Mutating a minibinder against a HyaD/HybD endopeptidase

The binder covers a largely hydrophobic, helical surface, edged by loops and charged side chains, on a bacterial HyaD/HybD family hydrogenase maturation endopeptidase. All structures and binding effects here are computed rather than measured, and may be mistaken.

Target: MNALILGVGNILLGDEGVGIRVVEELENRYAFPEEIMVLDGGTAGIELLRYIEGRDLLIVIDAMRADLTPGTVFRVEDEDVPKRFMSRISPHQIGLSDLLAAGILTDQIPKRMILFGIEPESMTTGIVLSDSVNGSVDKIITAILAELDEAGYASPIPHPSPRPSRFWS

Starting binder, 74 residues: SLMEIFNKMKPFFKRQKEEIKKYDTEEEVRKYLNREIERFLDDLFKDNDDKELRKALRALMRLAAENLIYAKFR

Computed backbone of the complex, before any changes:
């Protein structure tokens, strides 16, 4: 079994950075076994498809509007995950949505996909999350760990001395 | 709808995965796939001049073509 936990977004655009913040917090708090990769997707570009291909489980964390109360965490799975990204297809940059859509078109997608979406409050310039979205980070982490446990992965080992976040506010 | 367009693109790439078996190089496959993508888009947009949507779909389809190339030559 191999799993990928992928944070996506833009750390320079406020709540758009929540996916990357979550994966940073996961790595700060836990040592993951070798069958679980935790990845900041904001730097991988087209090579991200190589990380996604052949996975048994993909968990994606991203800010997404779903007309919910800001900070609300919602879960989407399997073929519904790429549907949430389709409206983001752009000719000017390659993002996760483009890579997932291309994977579907060529039948090269993970066996299981889960998206944890978080309703943003605002998309302001800066690295600071809104209070509502920041307040959901622990909830998202708990949900990710539950998905890994339900899928039969070994529990990650808590770090004895958590490191400070690189997202100072 | 974008879902209807996606449902048309899936069988297109299933056919192309088979058709590219007759080529020996990445360059040959890429040139072939780019031609077929333009034919598909010409047909899809024959009664629609949404240039931005066409441009976006071309970029997506070329990315999917690179997936097929990678899988064939890895």
């Amino acid at each position: 079994m191999n799993a990928l936990i992928l944070g996506v977004g833009n750390i320079l655009l406020g709540d758009e950075g929540v996916g990357i913040r979550v994966v940073e917090e996961l790595e700060n708090r836990y040592a993951f076994p070798e069958e679980i990769m935790v990845l900041d997707g904001g730097t991988a570009g087209i090579e991200l498809l190589r990380y996604i291909e052949g996975r048994d489980l993909l968990i994606v964390i991203d800010a997404m509007r779903a007309d919910l109360t800001p900070g609300t965490v919602f879960r989407v799975e399997d073929e519904d995950v790429p549907k949430r990204f389709m409206s983001r297809i752009s000719p000017h940059q390659i993002g996760l949505s483009d890579l997932l859509a291309a994977g579907i078109l060529t039948d090269q997608i993970p066996k299981r996909m889960i998206l944890f979406g978080i309703e943003p409050e605002s998309m302001t310039t800066g690295i600071v999350l809104s209070d509502s979205v920041n307040g959901s980070v622990d909830k998202i982490i708990t949900a990710i760990l539950a998905e890994l446990d339900e899928a039969g992965y070994a529990s990650p080992i808590p770090h004895p001395s958590p490191r400070p976040s690189r997202f100072w506010s | 709808s974008l879902m209807e367009i996606f449902n048309k693109m899936k069988p297109f790439f299933k056919r192309q995965k088979e058709e590219i078996k007759k080529y020996d190089t990445e360059e040959e496959v890429r040139k072939y796939l780019n031609r077929e993508i333009e034919r598909f888009l010409d047909d899809l947009f024959k009664d629609n001049d949404d240039k931005e949507l066409r441009k976006a779909l071309r970029a997506l389809m070329r990315l999917a073509a690179e997936n097929l190339i990678y899988a064939k030559f890895r």

At the start, the binder's first helix lies against target residues including M86 and L105, while its third helix runs across target A101, A102 and T106 toward R50 and E53. Each mutant is made from, and compared with, the current lead, initially this starting design. Mutations are always in the binder.

1. Before L60V/L68M goes on the order sheet, is it predicted to hurt binding? No, it is essentially neutral. In the third helix, V60 keeps target A101 but trades A102 and L105 for D98, while M68 rests on target T106 as leucine does. Both side chains stay hydrophobic, which may explain the tolerance. Neither mutation is kept.

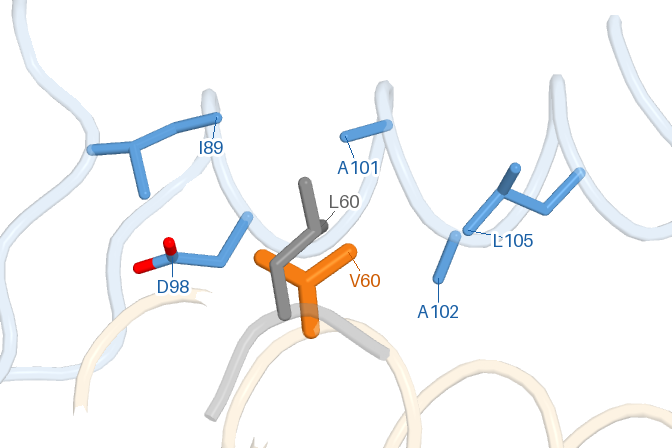
L60V beside target I89, D98, A101, A102 and L105, with the old side chain gray, the new one orange and target residues blue. Dashes in these pictures mark polar contacts in a single prediction; the description keeps to bonds found in a majority of the models.

2. In the model, does Y70Q tighten or loosen the complex? Neither, and the current lead stays. Late in the third helix, tyrosine lies against target R50 and E53, whereas glutamine meets L49. Binder N67 also gains a hydrogen bond to the backbone of target A102, perhaps offsetting the loss of the ring.

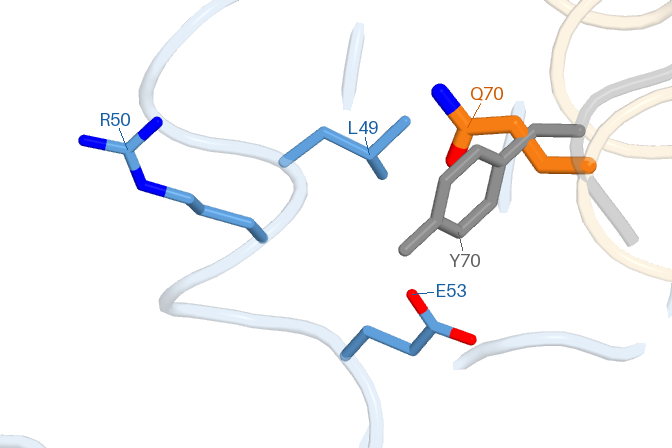
Y70Q beside target L49, R50 and E53.

3. Is predicted binding stronger or weaker with M9F/Y70Q? Much weaker, and the pair is dropped. M9, in the first helix, normally touches target L105, but the mutant cannot be placed reliably, so its contacts are unknown. Since Y70Q alone is neutral, suspicion falls on M9F, whose rigid ring may not fit where flexible methionine does.

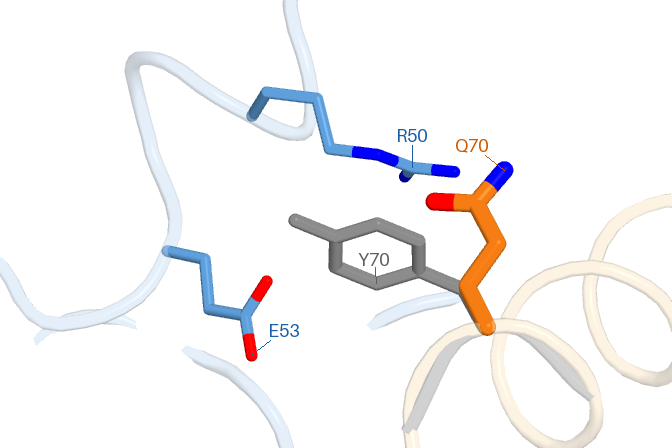
Y70Q near target R50 and E53, with the mutant laid onto the earlier design's pose.

4. Does K55A/L57M weaken predicted binding? No, it strengthens it, and this becomes the current lead. In the third helix, K55 only grazes target H92 and A55 only grazes P91, while residue 57 has no lasting target contact in either form. Binder K10 also loses its packing against target L105. These contacts do not explain the gain.

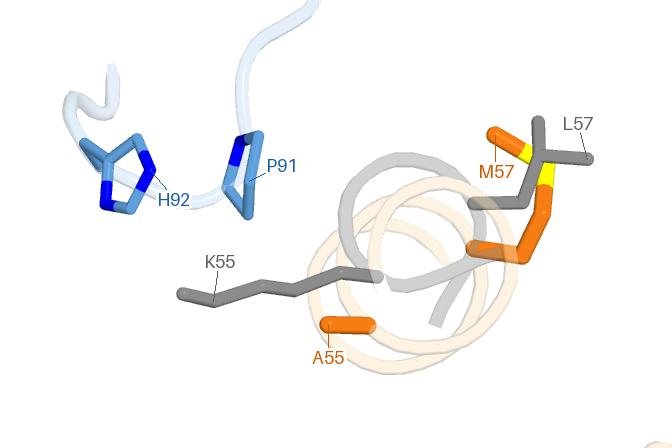
K55A/L57M near target P91 and H92.

5. Should anyone ordering K10W/R74H expect it to hurt binding? Yes, predicted binding suffers, so it is set aside. In the first helix, K10 brushes target I104 and L105, whereas tryptophan settles on T106 and D107. At the binder's tip, histidine gives up arginine's salt bridge to target E53. The binder also sits differently, and either the added bulk or the lost charge could be responsible.

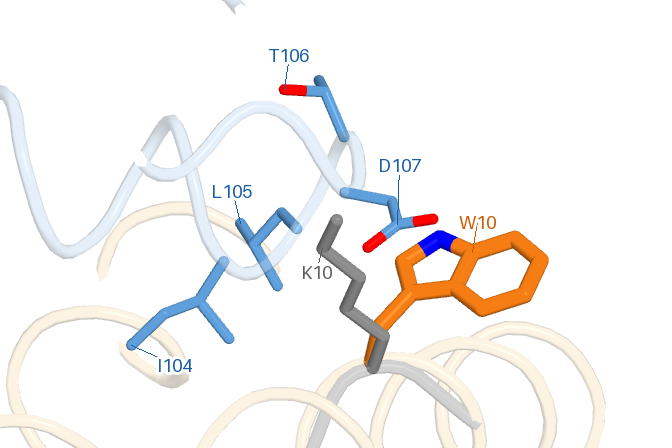
K10W near target I104, L105, T106 and D107, with the old binder laid onto the new pose.

6. Does N48D/D49P make the modelled complex tighter or looser? Neither, so the current lead stands. Both positions lie in a binder loop that makes no sustained contact with the target before or after, which fits the lack of effect.

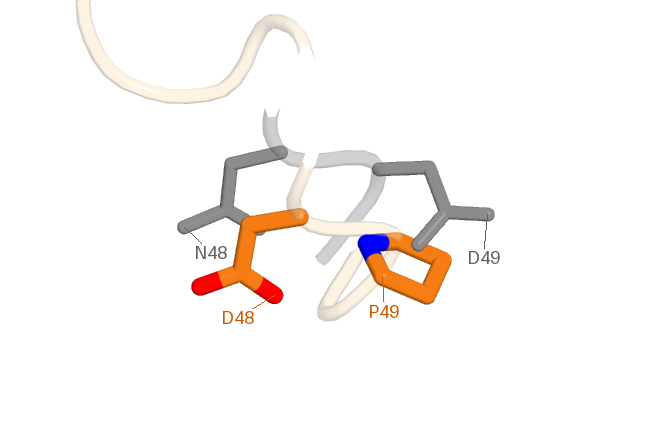
N48D/D49P, with no target residue close enough to draw.

7. Which word suits the computed binding of F13H/L68F, stronger or weaker? Weaker, by a wide margin, and neither mutation is kept. In the current lead, F13 in the first helix covers target L105 and T106, and L68 also meets T106. The mutant has no dependable placement. Polar histidine may cover this patch poorly, or the new phenylalanine may crowd it.

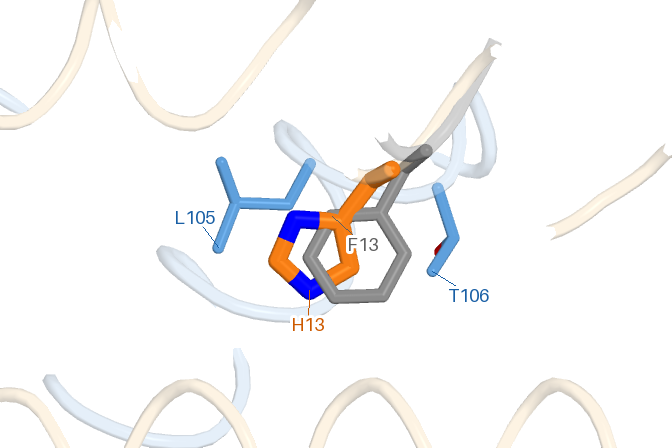
F13H beside target L105 and T106.

8. Is A59K expected to weaken binding? No, it strengthens it in the model and joins the current lead. The third-helix alanine scarcely reaches target P91. Lysine lies against target P91 and Q93, hydrogen-bonds to the backbone of S90 and Q93, and forms a salt bridge with D98. Its long, positively tipped chain seems well matched to loop carbonyls beside an acid. Nearby, binder A56 gains target S90, and binder L63 trades target A102 for I94.

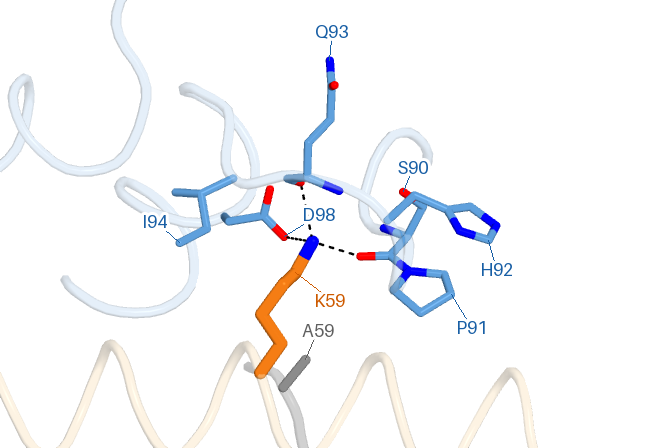
A59K among target S90, P91, H92, Q93, I94 and D98.

9. Would ordering E36Q come at a cost in predicted binding? No, it is essentially neutral, and it is not carried forward. Neither glutamate nor glutamine engages the target from this second-helix position, so the charge probably matters little to the interface.

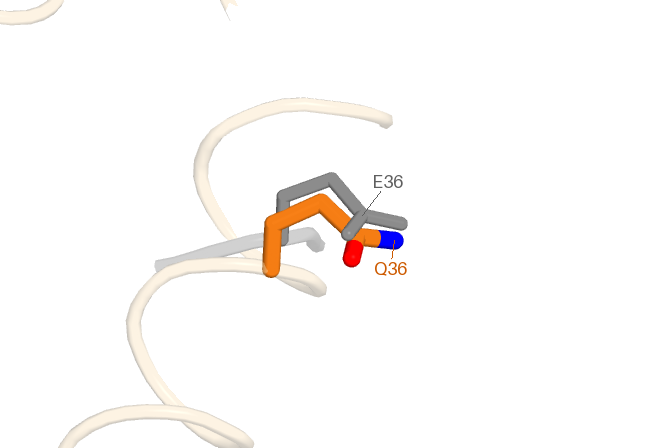
E36Q, with no target residue near enough to show.

10. Does L60F/L63F tighten or loosen the computed complex? It loosens it greatly and is discarded. Binder L60 sits on target A101, A102 and L105, and binder L63 on target I94 and D98. With both phenylalanines, no trustworthy arrangement emerges. The helices probably meet too closely here for both rings, though neither is tested alone.

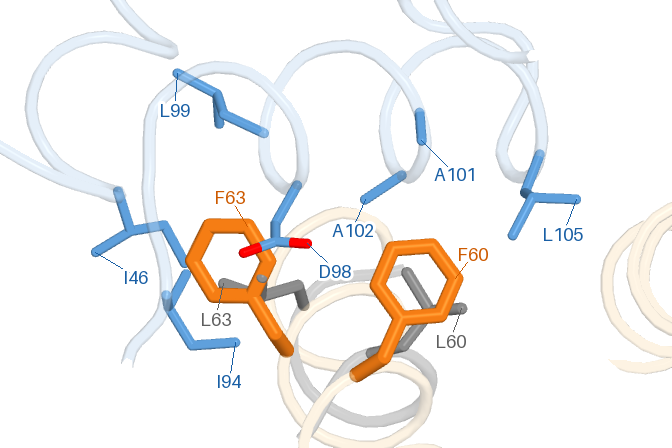
L60F/L63F beside target I46, I94, D98, L99, A101, A102 and L105.

11. Stronger or weaker: what is the prediction for A71L? Stronger, and the current lead takes it on. Near the end of the third helix, alanine hardly reaches target Q108, while leucine rests against it, plausibly filling space at the rim. Binder N67 also gains a hydrogen bond to target E53 and stops packing against T106.

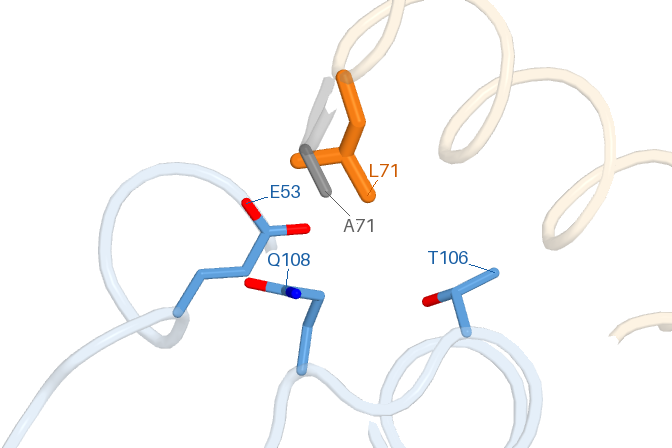
A71L near target E53, T106 and Q108.

12. Does F6M/A64L weaken modelled binding? Yes, severely, and the pair is dropped. F6 in the first helix spans target M86, A101, I104 and L105, while A64 in the third tucks against A102 and L105. The mutant's position on the target is uncertain. Losing the broad ring, forcing leucine into an alanine-sized space, or both could account for this.

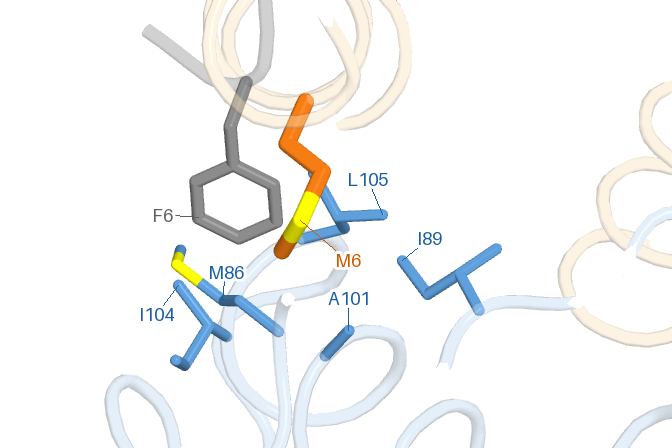
F6M beside target M86, I89, A101, I104 and L105.

13. Before K59A/L71I is ordered, does the model say it hurts binding? Yes, predicted binding suffers, so K59 and L71 stay. Alanine loses lysine's hydrogen bonds to target S90 and Q93 and its salt bridge to D98, while I71 still touches target Q108. Binder L60, L63 and N67 also lose contacts with target A102, I94 and E53, respectively. Undoing A59K is the likely cause, though isoleucine may contribute.

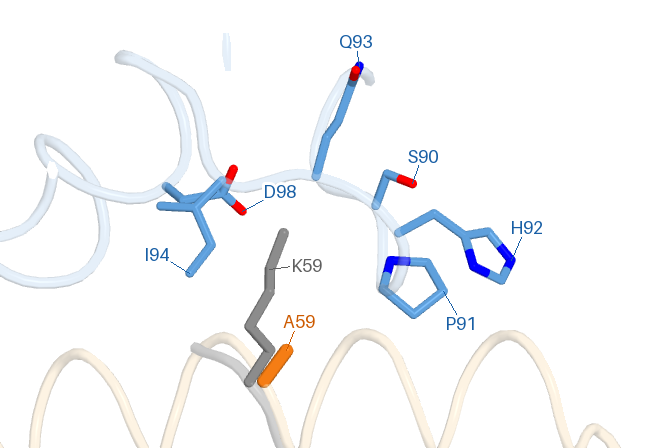
K59A among target S90, P91, H92, Q93, I94 and D98.

14. Is the modelled complex tighter or looser with L63Y/L71K? Far looser, and neither mutation is kept. Y63 retains leucine's contacts with target I46, I94, D98 and A102 and adds L99. K71 keeps target Q108 and forms a salt bridge with E53, which loses its hydrogen bond to binder N67. The added contacts do not explain so large a drop; tyrosine may crowd the center, or lysine may compete with N67.

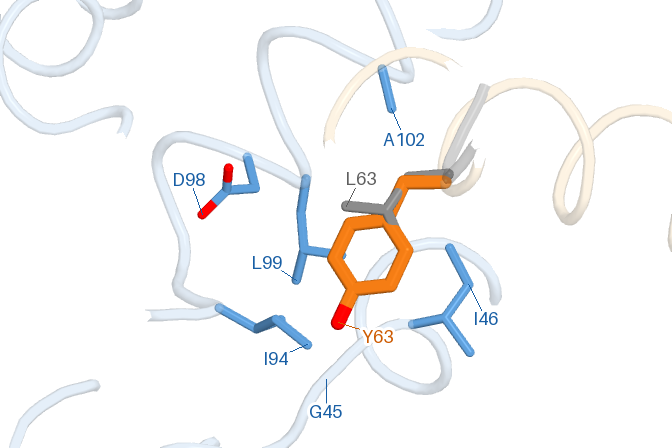
L63Y beside target G45, I46, I94, D98, L99 and A102.

15. Is stronger or weaker the word for the expected binding of E52T/Y70W? Neither; it is about equal, and the current lead stays. Early in the third helix, E52 skims target P91 and H92, whereas threonine rests on P91. W70 keeps tyrosine's contact with target R50 and adds E53. These extra contacts at the edges seem to bring little.

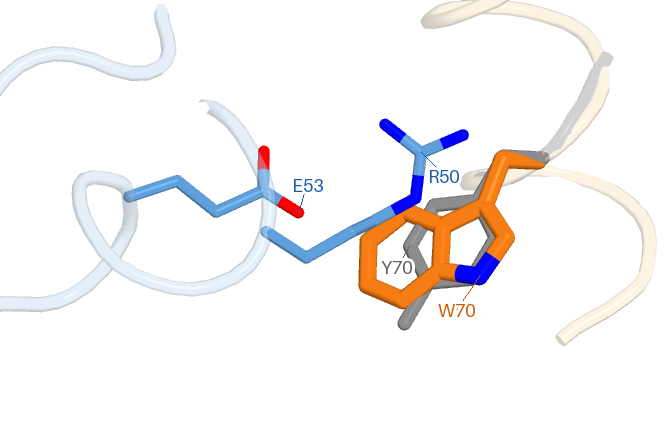
Y70W beside target R50 and E53.

16. Does E52Y/L63V weaken computed binding? No, it strengthens it, and both mutations are kept. Y52 lies against target P91, which glutamate only skims, and aromatic rings often pair well with proline. V63 keeps target I46, I94 and A102 but leaves D98, while binder M3 and E66 gain target M86 and I46, respectively. Smaller valine may let the helices settle, but neither mutation can be credited alone.

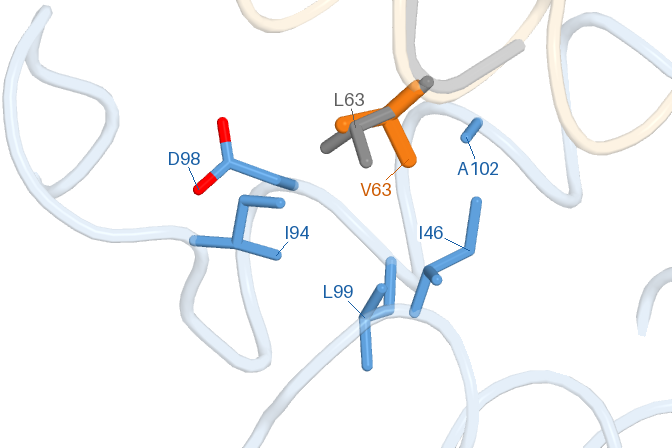
L63V beside target I46, I94, D98, L99 and A102.

The best design overall carries E52Y/K55A/L57M/A59K/L63V/A71L. It is predicted to bind far better than the start, and its interface is modelled with confidence.

Final binder: SLMEIFNKMKPFFKRQKEEIKKYDTEEEVRKYLNREIERFLDDLFKDNDDKYLRAAMRKLMRVAAENLIYLKFR

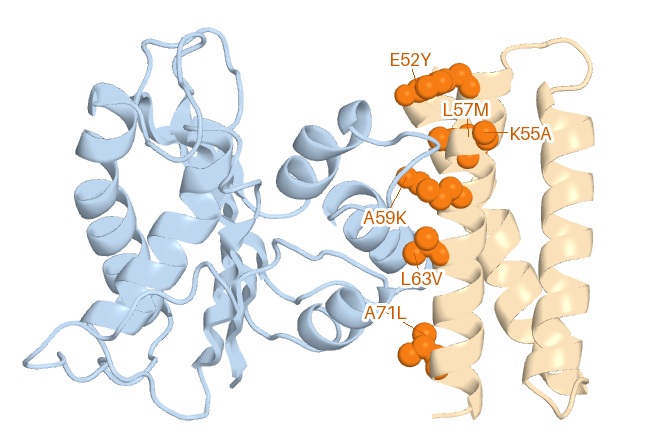
The whole final complex, with the target pale blue, the binder pale orange and side chains that differ from the start as orange spheres.

What does this target want from a binder? The predictions favor a close-fitting hydrophobic center: binder F6, M9 and F13 around target L105, and compact L60, V63 and A64 around target A102. At the target's loop they favor lysine at binder position 59, reaching the S90 and Q93 backbone and neighboring D98, with binder Y52 a possible help on target P91. At the other end they favor leucine at binder position 71 against target Q108, alongside polar N67, which hydrogen-bonds to target R50, E53 and T106.

The predictions argue against aromatic bulk at binder positions 9, 10, 60, 63 and 68, enlarging A64, and replacing F6, F13 or R74, although each of these warnings comes from paired mutations. The changes tried at binder positions 36, 48 and 49, and Y70Q alone, make little predicted difference.